# Shaping a nanobody against a Streptomyces carrier domain

The starting design is a 126-residue nanobody that sits against a carrier domain-containing protein from Streptomyces. All structures and binding outcomes here are computed, and none has been measured.

Target sequence: MNSRDDITAVVHDTLNEILKDAEFDPVSFTGAERITDIGFTSLLLARLIIQLEAALGADPFEERYVVSDIRTVDELIDAYRQTLQASAVG

Starting nanobody: QVQLVESGGGLVQAGGSLRLSCAVSGRTSSIFAVGWFRQAPGKEREFVATILWSFGGTLYADSVKGRFTISRDTAKNMVFLQMNSLKIEDTALYYCAVITGGDLEKLRQPEYYDYWGQGTQVTVSS

Here is the predicted structure of the unmutated complex.
Amino acid sequence: MNSRDDITAVVHDTLNEILKDAEFDPVSFTGAERITDIGFTSLLLARLIIQLEAALGADPFEERYVVSDIRTVDELIDAYRQTLQASAVG
Amino acid sequence: QVQLVESGGGLVQAGGSLRLSCAVSGRTSSIFAVGWFRQAPGKEREFVATILWSFGGTLYADSVKGRFTISRDTAKNMVFLQMNSLKIEDTALYYCAVITGGDLEKLRQPEYYDYWGQGTQVTVSS
Repeated sequence: MNSRDDITAVVHDTLNEILKDAEFDPVSFTGAERITDIGFTSLLLARLIIQLEAALGADPFEERYVVSDIRTVDELIDAYRQTLQASAVG
Repeated sequence: QVQLVESGGGLVQAGGSLRLSCAVSGRTSSIFAVGWFRQAPGKEREFVATILWSFGGTLYADSVKGRFTISRDTAKNMVFLQMNSLKIEDTALYYCAVITGGDLEKLRQPEYYDYWGQGTQVTVSS
């Protein structure tokens, strides 16, 4: 469940779920997209983080990362991946 | 301060096509999205389509989805609206507009757009 591909799919799907609620067409993300350029600021960013924590079972922003340091979709994916790997390996 | 100039309007027969252009200048680094709105005589300004400037994501009114395509060229600071399968109901003055605030829920509402062009007339005849 915790492969980078699995995490990528969850992150991309969650982004597209929120975009769909705003009536946007789904997007094929490359990972280089800046989260703020997509319109994920303030409340939408908080919603994204809450949904990802629920879906992935991890909270990278509790101790390991600062939200403002995460700029792109790939950086977000990697924050969750690193957090999940640290929890699993000890 | 962003300035917008529309072009490409004209008279076209129903079923025809037309391509509108919007030249954007000024402080373009502050642009979140560029949209097209239209206004027929005696009616309120109506959302047509918008494109997120840096991201490129697009949003369409249901009445134009499948017929109109919005696009942009960020190197040339241009936004385009390709209008296909035009109907008499598409007759209107078409405006491009810029929103600088990054809120996806406000993109359909003209009152949140900060800068507006003067418009280009599209007239669809039977």

Numbering runs sequentially along each chain, without an antibody scheme. The binder's Leu52, Leu59, Leu104 and Leu107 gather around the target's Phe24, while its Phe55 covers a neighbouring, largely hydrophobic patch. At the edges, binder Lys65 and Arg108 form salt bridges with target Asp25 and Glu23, respectively. Each variant is made from the reference, the best design so far, and compared with it.

## F55L+L104G

Phe55 in CDR2 touches the target's Val27, Phe29, Glu33 and Ile38. Leu104 in CDR3 touches its Ala22, Phe24, Gly39 and Leu44. What's the binding verdict on F55L+L104G?

Unfavorable: much weaker predicted binding, with no reliable placement on the target. Shrinking two hydrophobic anchors at once probably removes too much buried surface.

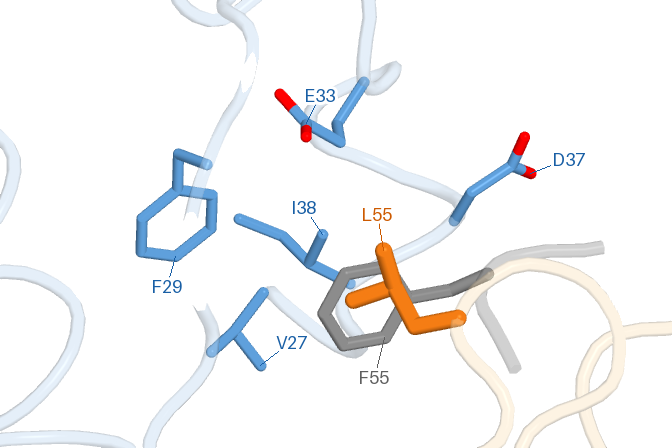
F55L beside target Val27, Phe29, Glu33 and Ile38, with the old side chain gray, the new one orange and target residues blue. Here and below, any dashes link polar atoms that lie close in one sampled model; the description keeps to bonds found in a majority of the models.

## L59K

Leu59 in CDR2 rests against the target's Glu23 and Phe24. Is L59K harmful or helpful to the complex?

Harmful, the prediction says, and the binding geometry becomes uncertain. Lysine could in principle pair with Glu23, but its charge may be poorly accommodated beside the Phe24 ring.

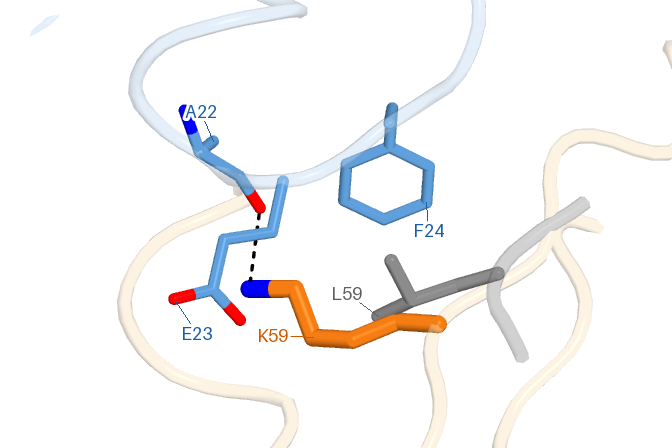
L59K near target Ala22, Glu23 and Phe24.

## F55M+T58F

Phe55 covers the target's Val27, Phe29, Glu33 and Ile38, while Thr58 in CDR2 only grazes its Phe24 and Asp25. How would F55M+T58F change the interaction?

It is predicted to weaken it greatly, leaving no dependable docking. Flexible methionine may fill the patch poorly, or the new ring may crowd Asp25.

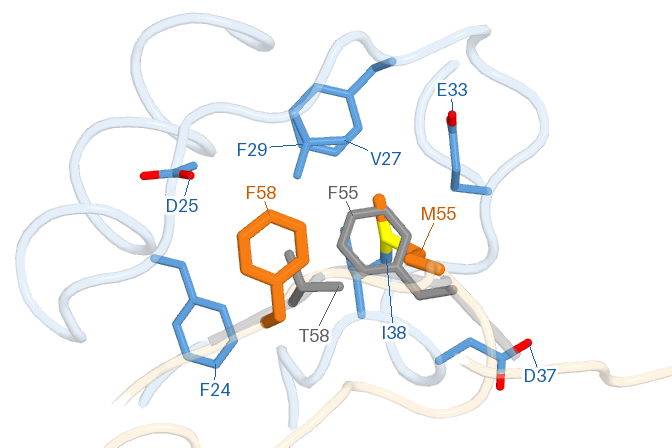
F55M+T58F with target Phe24, Asp25, Val27, Phe29 and Ile38.

## F32R+R108N

Phe32 in CDR1 lies against the target's Gly39, and Arg108 in CDR3 pairs with its Glu23. Is F32R+R108N a stronger binder, a weaker binder, or no change?

A far weaker binder in the model, with no settled position. Asparagine cannot form the salt bridge, and arginine replaces a flat ring with a charge. Either could be responsible.

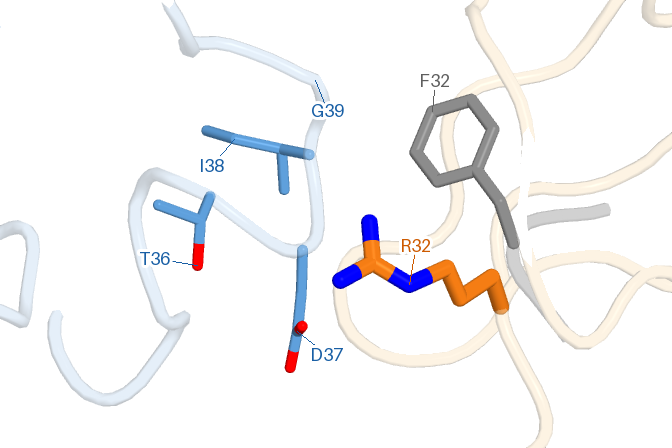
F32R beside target Thr36, Asp37, Ile38 and Gly39.

## F32W+L107A

Phe32 contacts the target's Gly39, and Leu107 in CDR3 contacts its Phe24. How would you describe the impact of F32W+L107A on binding?

Negligible, the prediction suggests, so the starting design remains the reference. Trp32 keeps Gly39 and hydrogen-bonds to the target's Asp37 backbone, while Ala107 hardly reaches Phe24. Binder Thr58 gains a hydrogen bond to target Asp25, and Leu104 reaches target Leu19. Gains and losses may cancel.

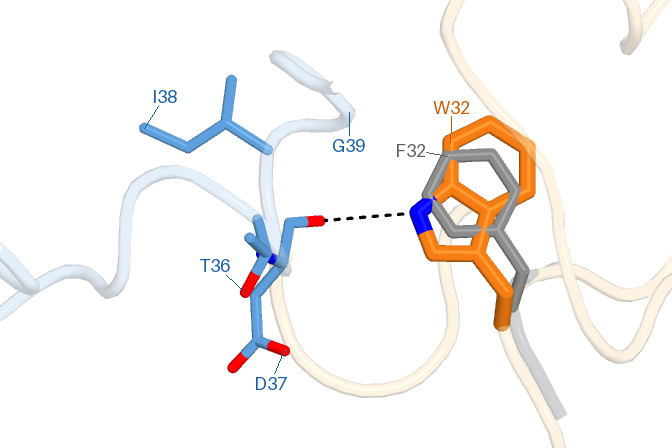
F32W with target Thr36, Asp37, Ile38 and Gly39.

## L52F

Leu52 in CDR2 nestles against the target's Phe24 and Ile38. What's the verdict on L52F?

Unfavorable: predicted binding falls sharply, and no convincing arrangement emerges. The space here is probably too tight for a rigid ring.

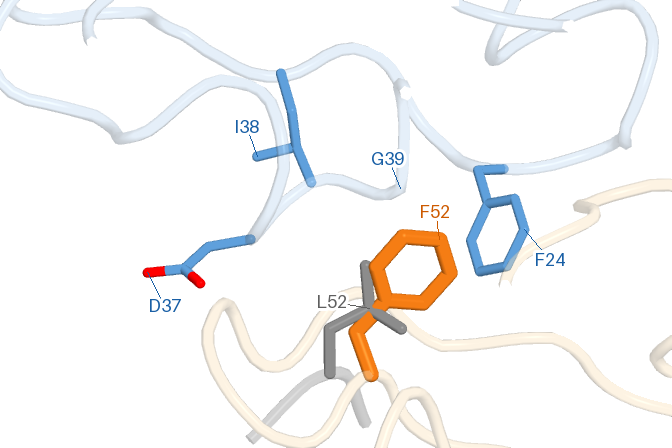
L52F among target Phe24, Asp37, Ile38 and Gly39.

## F32Y+I99S

Phe32 leans on the target's Gly39, while Ile99 in CDR3 makes no consistent target contact. Does F32Y+I99S harm or help the complex?

It helps greatly in the prediction, and this variant becomes the reference. Tyr32 touches the target's Ile38 and Gly39 and hydrogen-bonds to the Ile38 backbone. Binder Leu104 gains target Phe40, although Gly102 loses its backbone hydrogen bond to target Thr41. A ring with a polar tip plausibly suits this exposed backbone. Ser99 makes no steady contact either, but could contribute by reshaping CDR3.

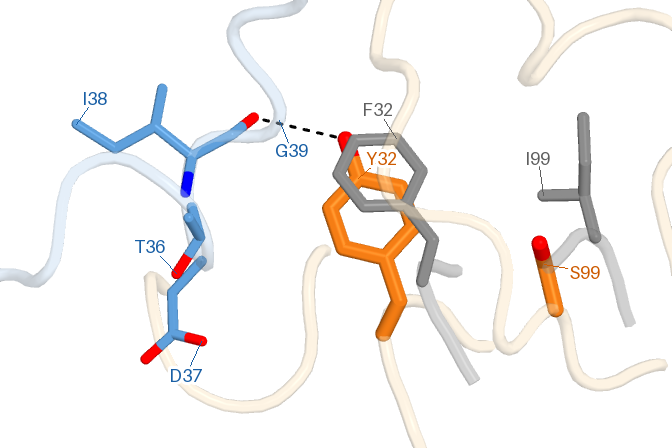
F32Y alongside target Thr36 through Gly39, in the F32Y+I99S variant.

## Y32K+D103G

Tyr32 engages the target's Ile38 and Gly39, and Asp103 in CDR3 rests on its Thr41. What would Y32K+D103G do to the interaction?

It would weaken it severely, by the model's estimate. Lys32 instead touches target Asp37 and hydrogen-bonds to the Thr36 backbone, while Gly103 only brushes Gly39 and Thr41. In CDR2, Thr50 and Ser54 gain contacts, but Leu52 loses target Ile38 and Phe55 loses target Leu19 and Val27. The new contacts apparently cannot replace the lost packing.

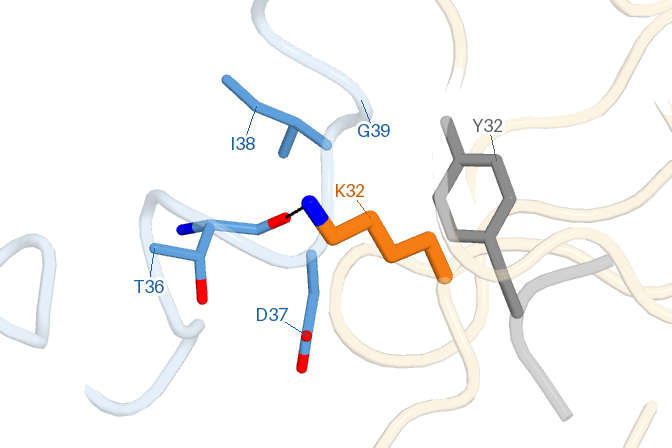
Y32K near target Thr36, Asp37, Ile38 and Gly39.

## L104I

Leu104 touches the target's Ala22, Phe24, Gly39, Phe40 and Leu44, and shares a backbone hydrogen bond with Gly39. Where does L104I belong: stronger, weaker, or no change?

It is a stronger predicted binder and becomes the reference. Ile104 keeps Phe24, Gly39, Phe40 and the hydrogen bond but gives up Ala22 and Leu44. The contacts alone don't explain the gain, though branching near the backbone may steady the loop.

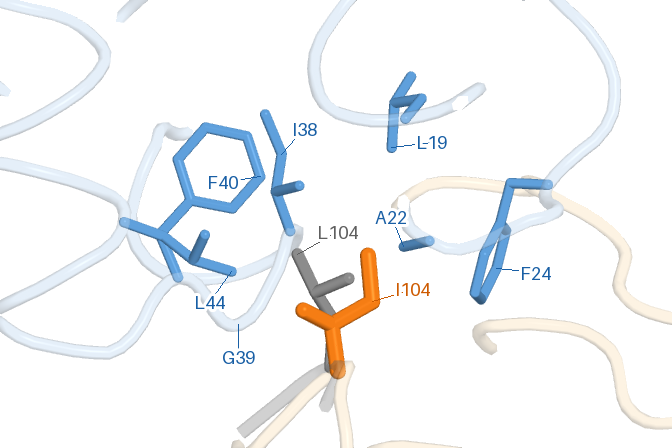
L104I with target Ala22, Phe24, Gly39, Phe40 and Leu44.

## G102Q

Gly102 in CDR3 just skims the target's Gly39. What impact does G102Q have on binding?

Negligible, as computed, and the reference stays. Gln102 only skims target Thr36 and Gly39, so the added side chain seems to find little to hold.

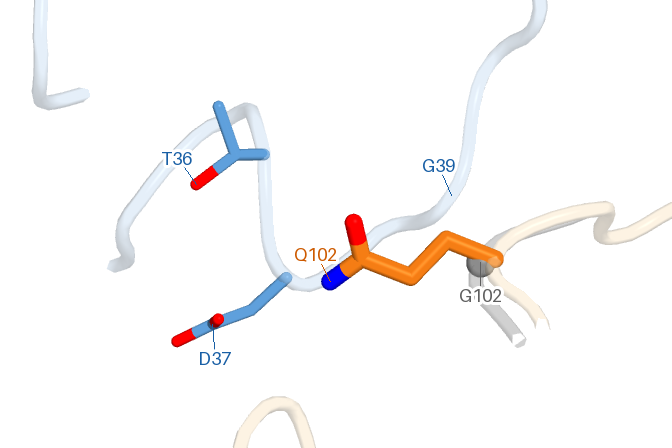
G102Q near target Thr36, Asp37 and Gly39.

## L52V+G57P

Leu52 contacts the target's Phe24 and Ile38, while Gly57 in CDR2 lightly touches its Phe24 and Val27. What's the binding verdict on L52V+G57P?

Unfavorable: far weaker predicted binding. Pro57 settles against Val27, but Val52 only grazes Phe24 and Asp37, and binder Phe55 loses target Leu19. Valine is probably too short, and proline may also distort the loop.

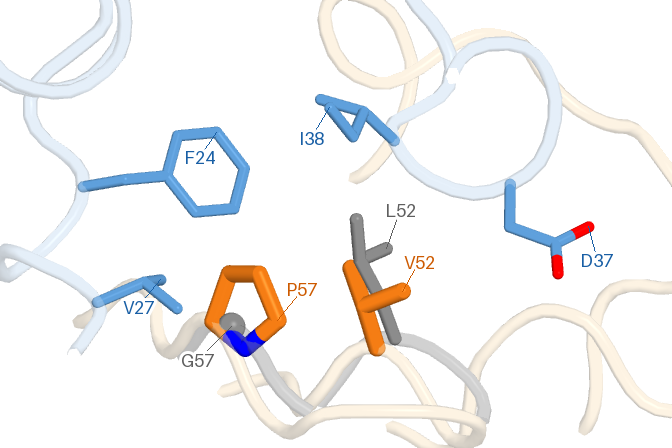
L52V+G57P with target Phe24, Val27, Asp37 and Ile38.

## I104V

Ile104 sits against the target's Phe24, Gly39 and Phe40, with a backbone hydrogen bond to Gly39. Is I104V harmful or helpful?

Harmful, according to the model. Val104 keeps these contacts, though binder Thr58 loses its hydrogen bond to target Asp25. With one carbon fewer, valine probably fills the site less snugly, so branching alone seems insufficient.

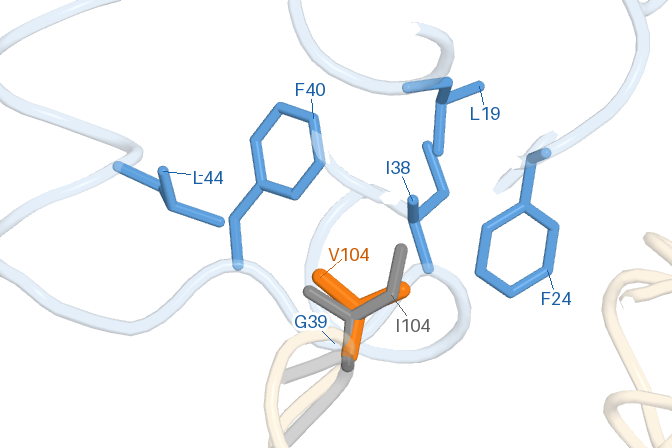
I104V beside target Phe24, Gly39 and Phe40.

## V34M+E105D

Val34 in CDR1 has no lasting target contact, and Glu105 in CDR3 lies against the target's Leu44. How would V34M+E105D alter the interaction?

It is expected to weaken it greatly. Met34 stays off the target, and Asp105 scarcely reaches its Ala22 and Leu44. Binder Ser54 gains a hydrogen bond to target Asp37, but Leu52, Phe55 and Asp103 lose target Ile38, Leu19 and Thr41, respectively. Aspartate may be too short, or methionine may displace the loops from within.

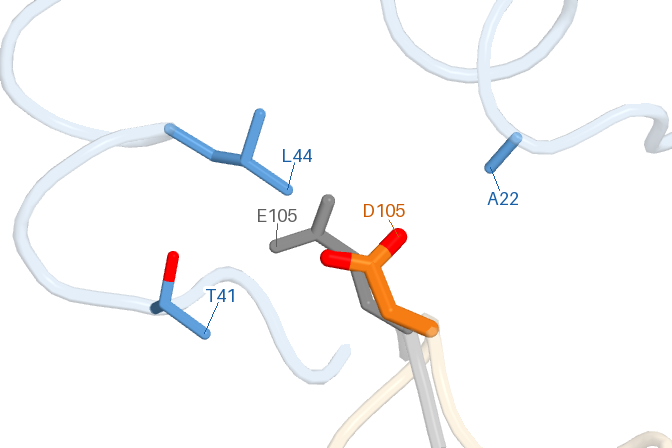
E105D near target Ala22, Thr41 and Leu44.

## E105L

Glu105 contacts the target's Leu44. Which bin takes E105L: stronger, weaker, or no change?

No real change is predicted, and the reference stays. Leu105 also contacts Leu44, which suggests that reach matters more here than charge.

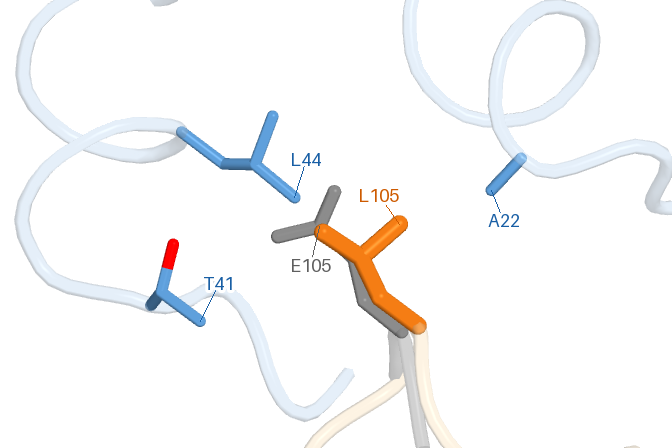
E105L with target Ala22, Thr41 and Leu44.

## F55I+L59G

Phe55 now spans the target's Leu19, Val27, Phe29, Glu33, Asp37 and Ile38, while Leu59 touches its Glu23 and Phe24. How would you describe the impact of F55I+L59G?

Positive in the prediction, making this variant the reference. Ile55 keeps only Glu33 and Ile38, and Gly59 hardly meets the target. Binder Thr50 gains target Phe24, Ser54 hydrogen-bonds to target Asp37, and Arg108 hydrogen-bonds to the target's Glu23 backbone. Leu52 loses Ile38, and the salt bridge from Lys65 to target Asp25 disappears.

Smaller side chains may let CDR2 settle differently, though neither substitution can be credited alone. The earlier setback with Lys59 thus probably reflects the lysine more than the missing leucine.

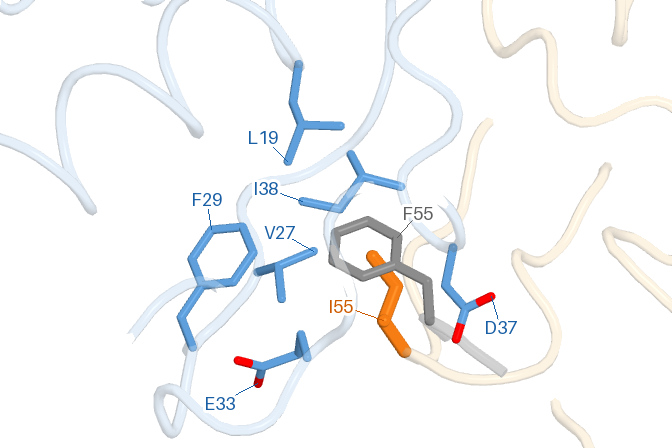
F55I with target Leu19, Val27, Phe29, Glu33, Asp37 and Ile38.

## I55T+R108Y

Ile55 touches the target's Glu33 and Ile38, and Arg108 holds its Glu23 through packing, a salt bridge and a hydrogen bond. What's the verdict on I55T+R108Y?

Unfavorable: much weaker predicted binding, with no trustworthy docking. Threonine offers less hydrophobic surface and tyrosine lacks the positive charge, so both may contribute.

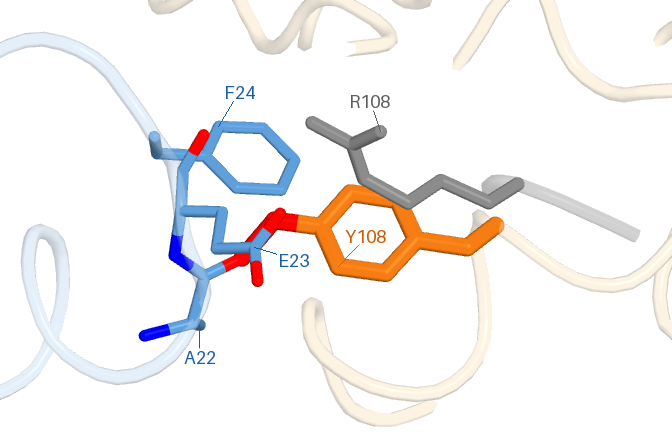
R108Y near target Ala22, Glu23 and Phe24.

## What this target wants from a binder

The best design carries F32Y+F55I+L59G+I99S+L104I. It has a confidently modelled interface and is predicted to bind far better than the start.

Final nanobody: QVQLVESGGGLVQAGGSLRLSCAVSGRTSSIYAVGWFRQAPGKEREFVATILWSIGGTGYADSVKGRFTISRDTAKNMVFLQMNSLKIEDTALYYCAVSTGGDIEKLRQPEYYDYWGQGTQVTVSS

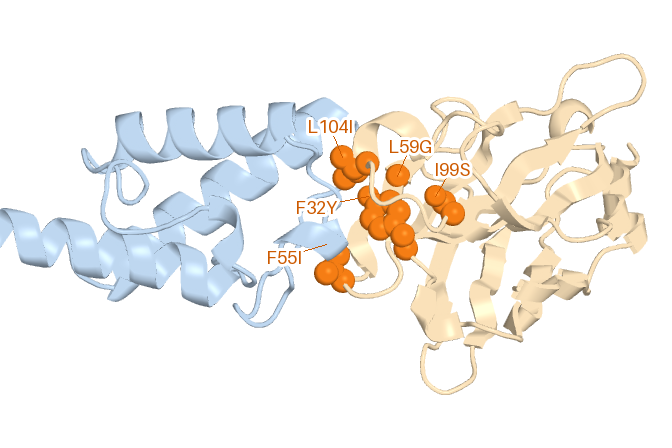
The final complex, with the target pale blue, the binder pale orange and side chains that differ from the start shown as orange spheres.

The predictions favor well-fitted aliphatic side chains around the target's Phe24 and Ile38: leucine at binder position 52, isoleucine at 104, and isoleucine at 55 when paired with Gly59. They favor an aromatic ring at 32, with tyrosine reaching the target's Ile38 backbone in the design that also carries Ser99. Polar contacts complete the interface, from binder Arg108 to target Glu23, Ser54 to Asp37, and Thr58 to Asp25. Binder position 102 tolerates glutamine, and 105 accepts either glutamate or leucine against target Leu44.

They disfavor a ring at binder position 52, lysine at 59 and valine at 104. On the less certain evidence of paired substitutions, they also argue against a positive charge at 32, shortening 52 or 105, and giving up Arg108. Throughout, fit appears to matter more than the number of target residues a side chain touches.